Biochemist: What surface does this minibinder cover on its target, a redoxin domain-containing protein from Colwellia?
Target: MNMSAIKQVTLQLFLITLLSMSSTLALAQGEVFTKVAFEQVKSKYKGQRWLMLMWSIDCPPCMKELSLIQKLRKEKPSLTVVIVNTDADEESFSEVRKILTQFELQDLDNYYFADGEADSSRYIIDPSWYGELPRSYFVEPNATFHGKSGLIAESFLKKWFQI
Starting binder: QDLDFDDEYLVQEFERPDGSIERYAAPVDPDSPNYDEDTYEELIEAADSGLSPNGDARLLRPFRRRR

In silico complex, binder last:
């Protein structure tokens, strides 16, 4: 193998490594929230008891809820939580990914409101929701949604998830 | 174990200088299992000062809701 071939192999390995790093970062924030995505997640969990939890980076009590979900997942790994970031600002994506990774929630079904689409995305979920945070929907196996705003107590979540 | 999803909560709306709106909620009933004194007092203090908990935003008219 001559010096020119060694340089080409080294460059190719470097480029492959860079591509791998980029792909990993893109997965942490999840998928864009759309009407189709919402219908798909409702179908996926039909027949199960689950929680849809909305959060933003500027919501301090939301951080308490993310920490609580992290804690409860260690107690019951089978609990179903769908996480929806409502910042609707692509400049927030790096901080959103950082926070999800910090709480070890990046492997849950994560969705985010597309940049500038906060009002339309909120309307898809629940036209009566004013967009206040913390906000969650408790979903029964029969697909009945119960909306709840404000911090959720640990005892309330434990009862919901039967822990 | 009947869960009560009908807690009354306070909503505070805060308008930022760029015109965007932040909305924060806390349960208002101290007897509610979801009542958290720290988050409730933070909203009350923000309302008294006219600033949101996380920045220089102007308080709009508060309201209460259930669900």
């Amino acid at each position: 193998m001559n010096m020119s071939a060694i340089k080409q192999v080294t460059l190719q390995l470097f480029l492959i490594t860079l591509l791998s790093m980029s792909s990993t970062l893109a997965l942490a924030q999840g998928e864009v929230f759309t009407k189709v995505a919402f219908e798909q997640v409702k179908s996926k969990y039909k027949g199960q008891r689950w929680l849809m939890l909305m959060w933003s980076i500027d919501c301090p009590p939301c951080m308490k809820e993310l920490s609580l979900i992290q804690k409860l997942r260690k107690e019951k790994p089978s609990l179903t939580v769908v996480i929806v970031n409502t910042d609707a600002d692509e400049e927030s994506f790096s901080e959103v990914r950082k926070i999800l990774t910090q709480f070890e929630l990046q492997d849950l079904d994560n969705y985010y409101f597309a940049d500038g689409e906060a009002d339309s995305s909120r309307y898809i979920i629940d036209p009566s929701w004013y967009g206040e945070l913390p906000r969650s929907y408790f979903v029964e196996p029969n697909a009945t949604f119960h909306g709840k705003s404000g911090l959720i107590a640990e005892s309330f979540l434990k009862k919901w998830f039967q822990i | 174990q009947d869960l009560d999803f009908d807690d009354e909560y306070l909503v505070q709306e805060f308008e930022r200088p760029d015109g965007s709106i932040e909305r924060y909620a806390a349960p208002v009933d101290p007897d509610s299992p979801n009542y958290d004194e720290d988050t409730y007092e933070e909203l009350i203090e923000a309302a008294d000062s006219g600033l949101s908990p996380n920045g220089d935003a102007r308080l709009l008219r508060p309201f209460r809701r259930r669900r």

Structural biologist: It spans the target's Asp58 to Lys64, the loop around Glu132, and a stretch from His146 to Trp160 bordered by Phe138. Every structure and outcome we discuss is computed, not measured.

Biochemist: Take the binder changes p.Asn34Ser and p.Phe63Met first.

Structural biologist: Both are in loops. Asn34 lies against the target's Lys148 and Phe156 and hydrogen-bonds to its Ala153 backbone, while Phe63 rests on target Tyr130. The modelled interaction gets weaker, so the starting design remains our template. Ser34 keeps only a hydrogen bond to Lys148, and Met63 finds no partner. Either loss could be responsible.

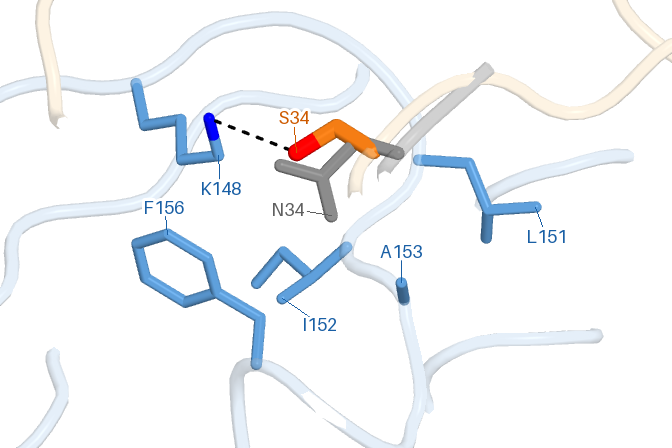
The p.Asn34Ser change, with the old side chain gray, the new one orange, and target residues including Lys148, Ala153 and Phe156 blue. Each close-up shows one of several predicted models, with close polar atoms joined by dashes; the description keeps to bonds found in a majority of the models.

Biochemist: What about p.Glu22Ile with p.Glu42Met?

Structural biologist: Glu22, on the binder's second strand, sits near the like-charged target Asp58. Glu42, in its helix, has no lasting contact. This variant outperforms in silico and becomes the template. Ile22 packs against Asp58 and Met42 against target Pro60 and Pro61. Relieving repulsion and covering the proline rings probably outweigh the contacts that binder Phe63 and Arg65 lose.

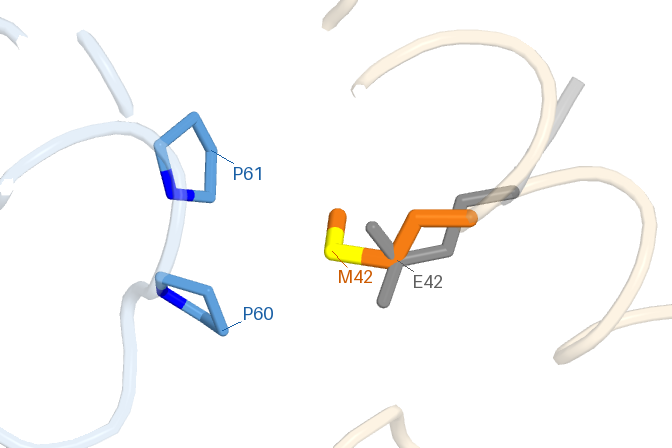
The p.Glu42Met change beside target Pro60 and Pro61.

Biochemist: And p.Gln12Glu with p.Asp56Asn?

Structural biologist: Neither Gln12, on the first strand, nor the loop residue Asp56 steadily touches the target. The calculation favors the pair, and both carry forward. Glu12 stays unengaged, but Asn56 hydrogen-bonds to target Asp58, and binder Pro53 meets target Pro60. An amide plausibly suits Asp58 better than another acid, though its effect isn't isolated.

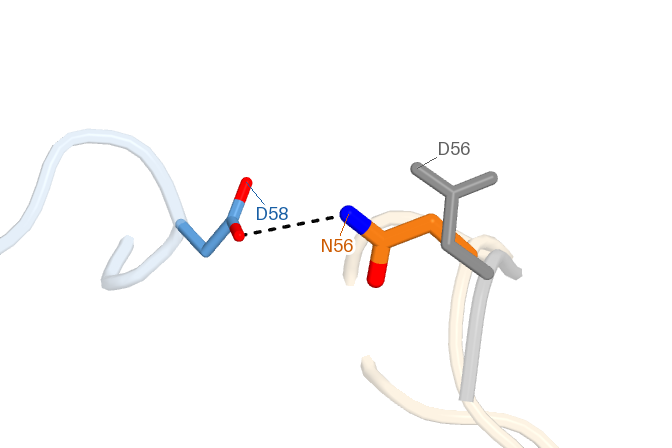
The p.Asp56Asn change near target Asp58.

Biochemist: How do p.Leu3Arg and p.Asn34Asp fare?

Structural biologist: Leu3, in the opening loop, nestles against the target's Phe156, Lys159 and Trp160, and Asn34 holds its Ala153 backbone. The variant underperforms in silico. Asp34 forms a salt bridge with target Lys148, but Arg3 disengages and binder Phe5 loses much of its aromatic packing. The new charge pairing apparently cannot repay those losses.

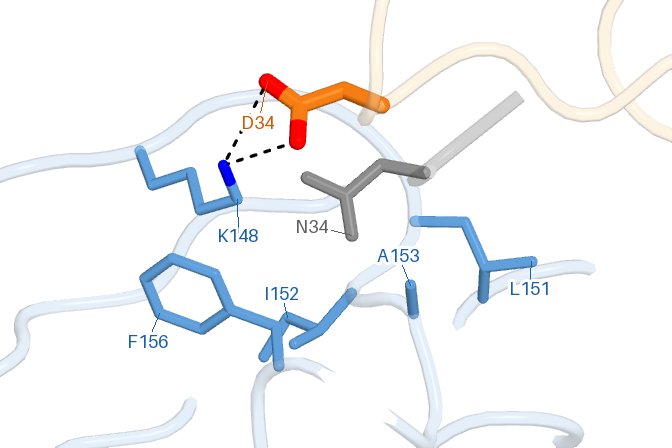
The p.Asn34Asp change near target Lys148, Ala153 and Phe156.

Biochemist: Suppose we make p.Ile22Val and p.Met42Ile.

Structural biologist: Ile22 covers target Asp58, and Met42 the target's Pro60 and Pro61. The modelled interaction gets much weaker. Neither replacement keeps a steady contact, which suggests that these positions need reach as well as hydrophobicity.

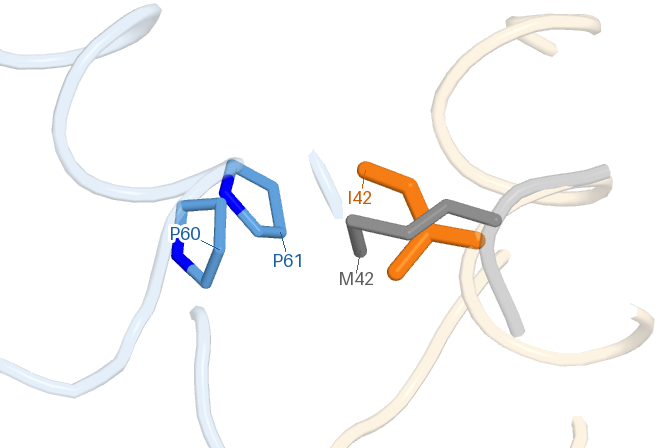
The p.Met42Ile change beside target Pro60 and Pro61.

Biochemist: What does p.Pro33Leu do alone?

Structural biologist: This loop proline only grazes the target's Ala153 and Ser155. The calculation finds little difference, and the template stays. Leu33 reaches target Phe156, but to no evident benefit.

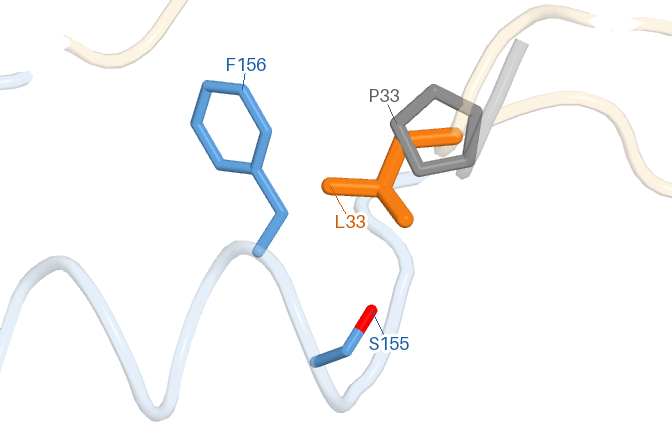
The p.Pro33Leu change near target Ser155 and Phe156.

Biochemist: Next, p.Phe5Glu with p.Asp36Gln?

Structural biologist: Both are loop positions. Phe5 sits among the target's Phe138, His146, Phe156 and Trp160, while Asp36 pairs with its Lys64 and touches Leu151. The calculation strongly disfavors this variant, and the binder shifts. Glu5 has no stable contact, and Gln36 retains only Leu151. A carboxylate likely suits the aromatic patch poorly, though the lost salt bridge may matter too.

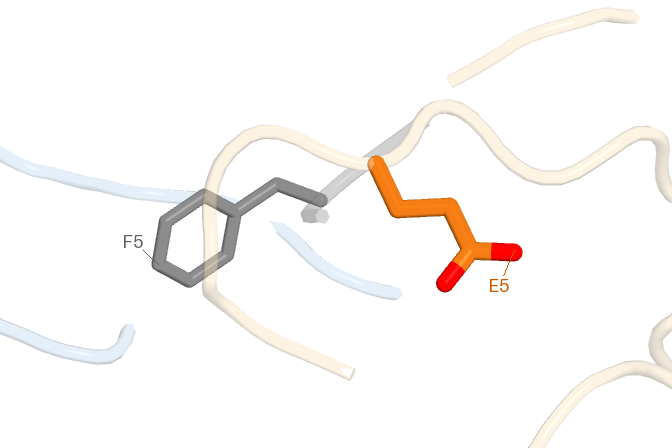
The p.Phe5Glu change, with the old binder laid onto the new pose and no target residue near enough to draw.

Biochemist: And p.Leu3Trp with p.Ile22His?

Structural biologist: Leu3 contacts the target's Phe156, Lys159 and Trp160, and Ile22 its Asp58. Here the modelled interaction gets weaker. Trp3 takes up target Phe138, His146 and Trp160, while binder Phe5 loses the latter two, so the rings may compete for space. His22 merely brushes Asp58.

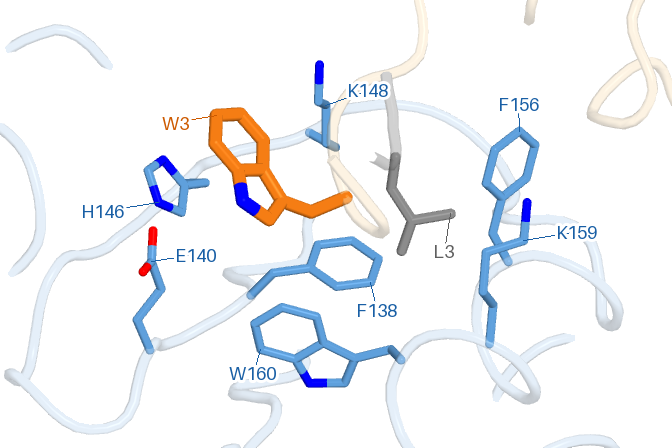
The p.Leu3Trp change among target residues including Phe138, His146 and Trp160.

Biochemist: What happens with p.Tyr9Ala and p.Arg23Tyr?

Structural biologist: Tyr9, on the first strand, hydrogen-bonds to target Glu132 and lies against Ser149. Arg23, on the second, rests on target Tyr130 and Glu132 and bonds to the Tyr130 backbone. The pair underperforms in silico. Ala9 loses contact, while Tyr23 still packs and keeps the main-chain bond to target Leu133, but not the bond to Tyr130. The missing hydrogen bonds are a plausible cost.

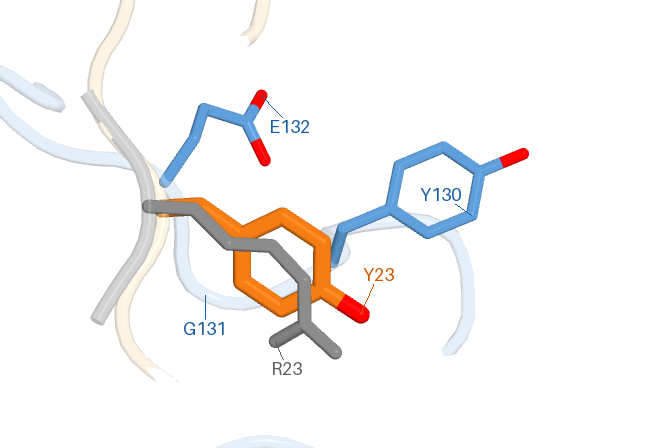
The p.Arg23Tyr change beside target Tyr130, Gly131 and Glu132.

Biochemist: How about p.Phe5Glu with p.Asp36Gly?

Structural biologist: Again, Phe5 fills the aromatic patch and Asp36 pairs with target Lys64. This variant is heavily disfavored by the calculation. No reliable binding arrangement emerges, so I can't describe new contacts. Both Glu5 variants also remove Asp36, leaving the cause unresolved.

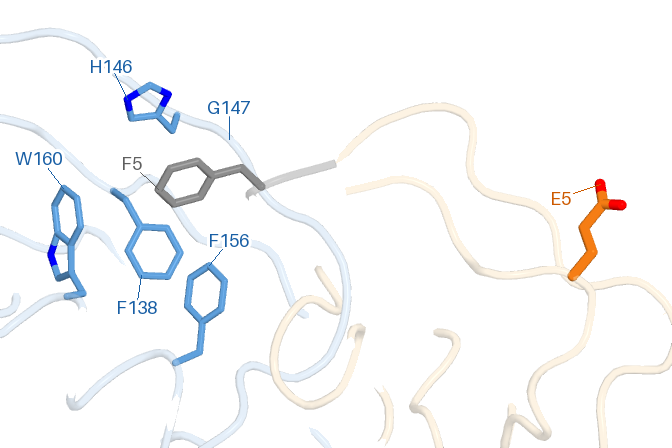
The p.Phe5Glu change, with the variant laid onto the earlier pose near target Phe138, His146, Phe156 and Trp160.

Biochemist: And p.Pro27Val by itself?

Structural biologist: Pro27, on the second strand, leans on target Gly150. The modelled interaction gets stronger, and Val27 joins the template. It only skims the target's Lys148, Ser149 and Gly150, so its own contacts don't explain the gain. Binder Asp38 now pairs with target Lys64; perhaps removing proline's backbone constraint lets the binder settle.

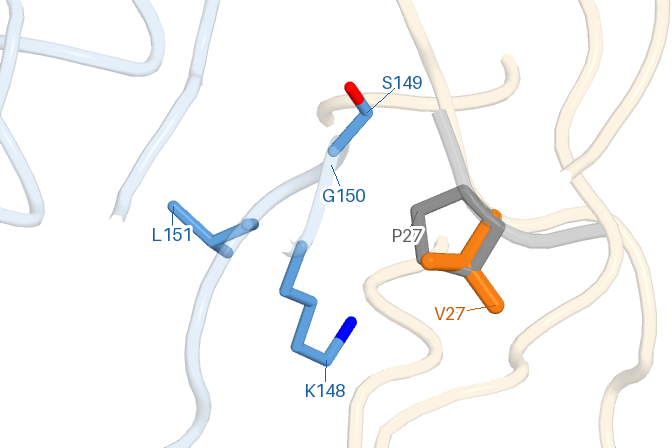
The p.Pro27Val change near target Lys148, Ser149 and Gly150.

Biochemist: What of p.Val11His with p.Ala25Ser?

Structural biologist: Both strand residues touch target Glu132. Ala25 also meets Ser149 and makes a main-chain bond to target Leu133. The calculation disfavors the combination. His11 still touches Glu132, and Ser25 adds hydrogen bonds to the target backbone at Pro134 and Gly150. However, binder Tyr9 leaves Glu132 and binder Tyr24 leaves target Cys59, so the larger, more polar replacements may unsettle their neighbors.

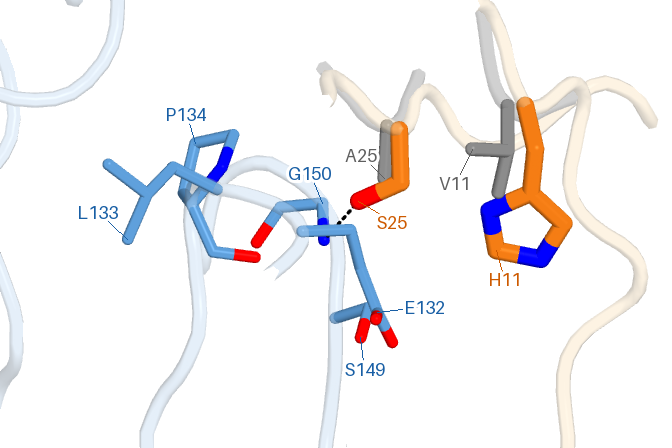
The p.Ala25Ser and p.Val11His changes near target Glu132, Leu133, Pro134 and Gly150.

Biochemist: Does p.Pro62Val matter?

Structural biologist: Pro62, in the binder's tail, has no regular partner. The variant performs about like the template in silico and isn't kept. Val62 is also unengaged. Binder Tyr9 trades target Glu132 for the Ser149 backbone, so that exchange need not be costly.

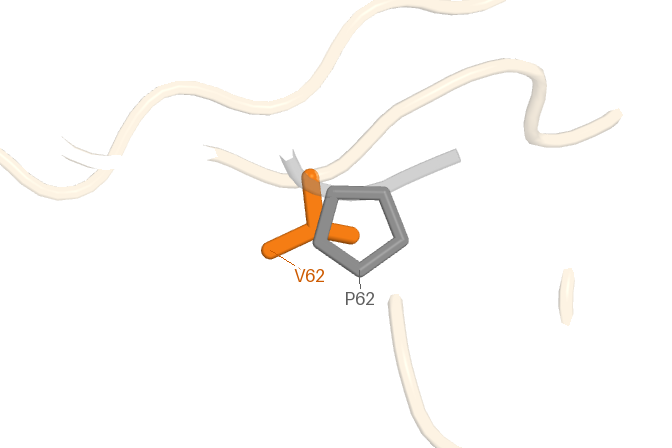
The p.Pro62Val change, with no target residue close enough to draw.

Biochemist: Then p.Tyr24Ile with p.Asn34Ile?

Structural biologist: Tyr24, on the second strand, hydrogen-bonds to the target's Asp58 backbone and rests on Cys59. Asn34 bonds to its Ala153 backbone. The variant underperforms by a wide margin in silico. Ile24 touches target Pro61 instead, and Ile34 packs against Lys148, Ala153 and Phe156. Neither side chain can hydrogen-bond, and packing probably cannot substitute.

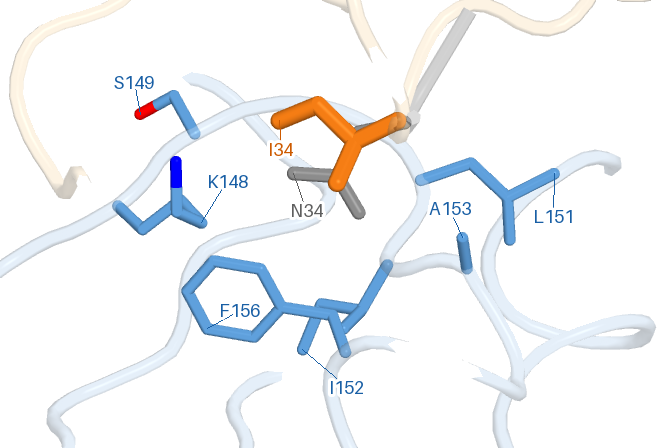
The p.Asn34Ile change near target Lys148, Ala153 and Phe156.

Biochemist: What if p.Ile22Glu and p.Val27Pro restore those starting residues?

Structural biologist: Ile22 lies on target Asp58, and Val27 lightly touches the target around Gly150. The modelled interaction gets weaker. Glu22 again faces a like charge, Pro27 returns to Gly150, and binder Asp38 loses target Lys64. Repulsion and backbone constraint could both contribute.

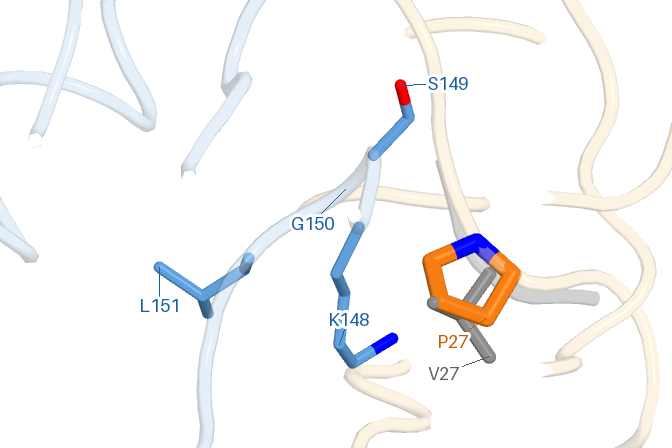
The p.Val27Pro change near target Lys148, Ser149 and Gly150.

Biochemist: And p.Phe5Met with p.Asn54Ile?

Structural biologist: Phe5 occupies the aromatic patch, and the loop residue Asn54 hydrogen-bonds to target Asp58. The modelled interaction is essentially unchanged, so the template stands. Met5 keeps the same partners, and Ile54 swaps the hydrogen bond for packing on target Asp58 and Pro60. A flexible nonpolar chain seems able to replace the ring, unless the changes offset each other.

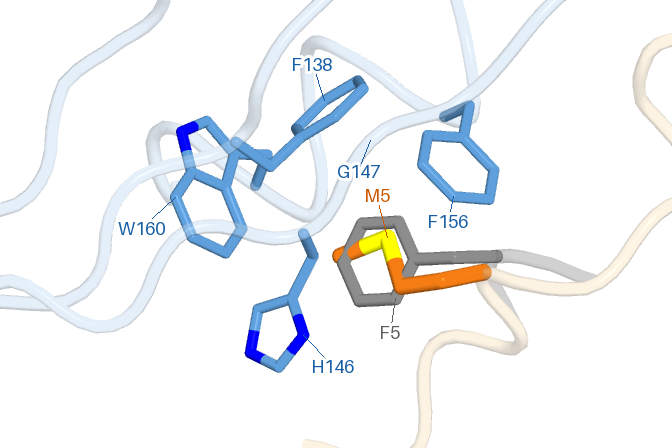
The p.Phe5Met change among target Phe138, His146, Phe156 and Trp160.

Biochemist: How about p.Phe5His with p.Tyr24Thr?

Structural biologist: Phe5 has that same patch, and Tyr24 engages target Asp58 and Cys59. This pair is disfavored by the calculation. His5 gives up the aromatic contacts and makes a backbone hydrogen bond to target Lys148, while Thr24 touches target Pro61. Histidine may be too polar, and threonine too short to reach the Asp58 backbone.

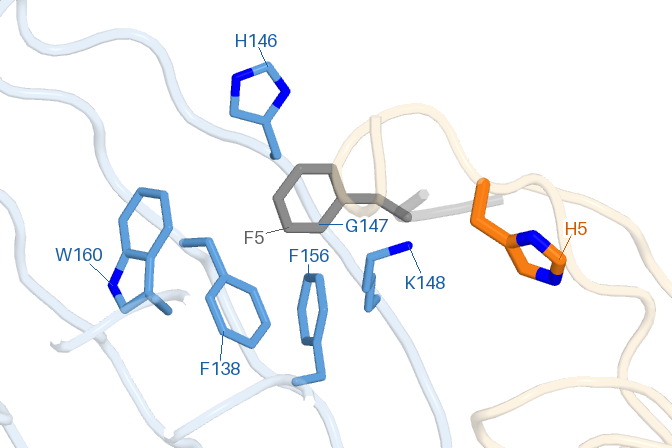
The p.Phe5His change near target Phe138, His146, Lys148, Phe156 and Trp160.

Biochemist: And p.Val27His?

Structural biologist: Val27 makes only glancing contact with target Lys148 through Gly150. The calculation favors neither version, and valine stays. His27 rests on Gly150 and hydrogen-bonds to the target's Lys148 and Leu151 backbone, but binder Asp7 loses its salt bridge to Lys148. Gains and losses may cancel.

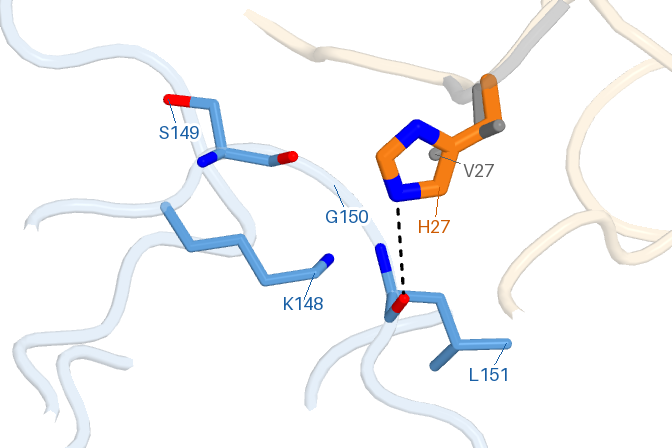
The p.Val27His change near target Lys148, Gly150 and Leu151.

Biochemist: Which design comes out best overall?

Structural biologist: The template carrying p.Gln12Glu, p.Glu22Ile, p.Pro27Val, p.Glu42Met and p.Asp56Asn. It far outperforms the start in silico, with a confidently predicted interface.
Final binder: QDLDFDDEYLVEEFERPDGSIIRYAAVVDPDSPNYDEDTYEMLIEAADSGLSPNGNARLLRPFRRRR

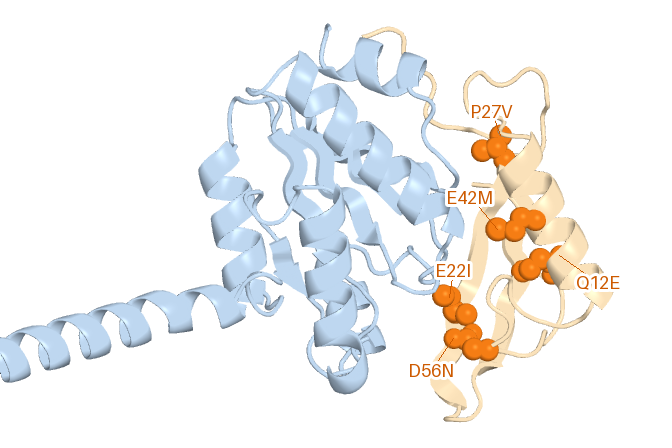
The whole final complex, with the target pale blue, the binder pale orange and side chains that differ from the start as orange spheres.

Biochemist: So what does this target want from a binder?

Structural biologist: The predictions favor nonpolar side chains on the target's aromatic patch: binder Leu3, with Phe or possibly Met at position 5. Binder Arg23 and Ala25 pair with the target's Leu133 backbone, while Tyr9 and Val11 cover its Glu132. Binder Tyr24 and Asn34 supply hydrogen bonds to the target backbone. Around target Asp58, the calculation prefers binder Ile22 and Asn56 to acids, and the target's Pro60 and Pro61 suit a long nonpolar residue like Met42. Binder Asp7 pairs with target Lys148, and Asp36 and Asp38 with target Lys64.

Most changes came in pairs, so individual preferences are tentative. Still, the predictions argue against charged or polar residues at binder positions 3 and 5, excess bulk at 3, shorter reach at 22 and 42, proline at 27, and giving up the hydrogen bonds at 24 and 34.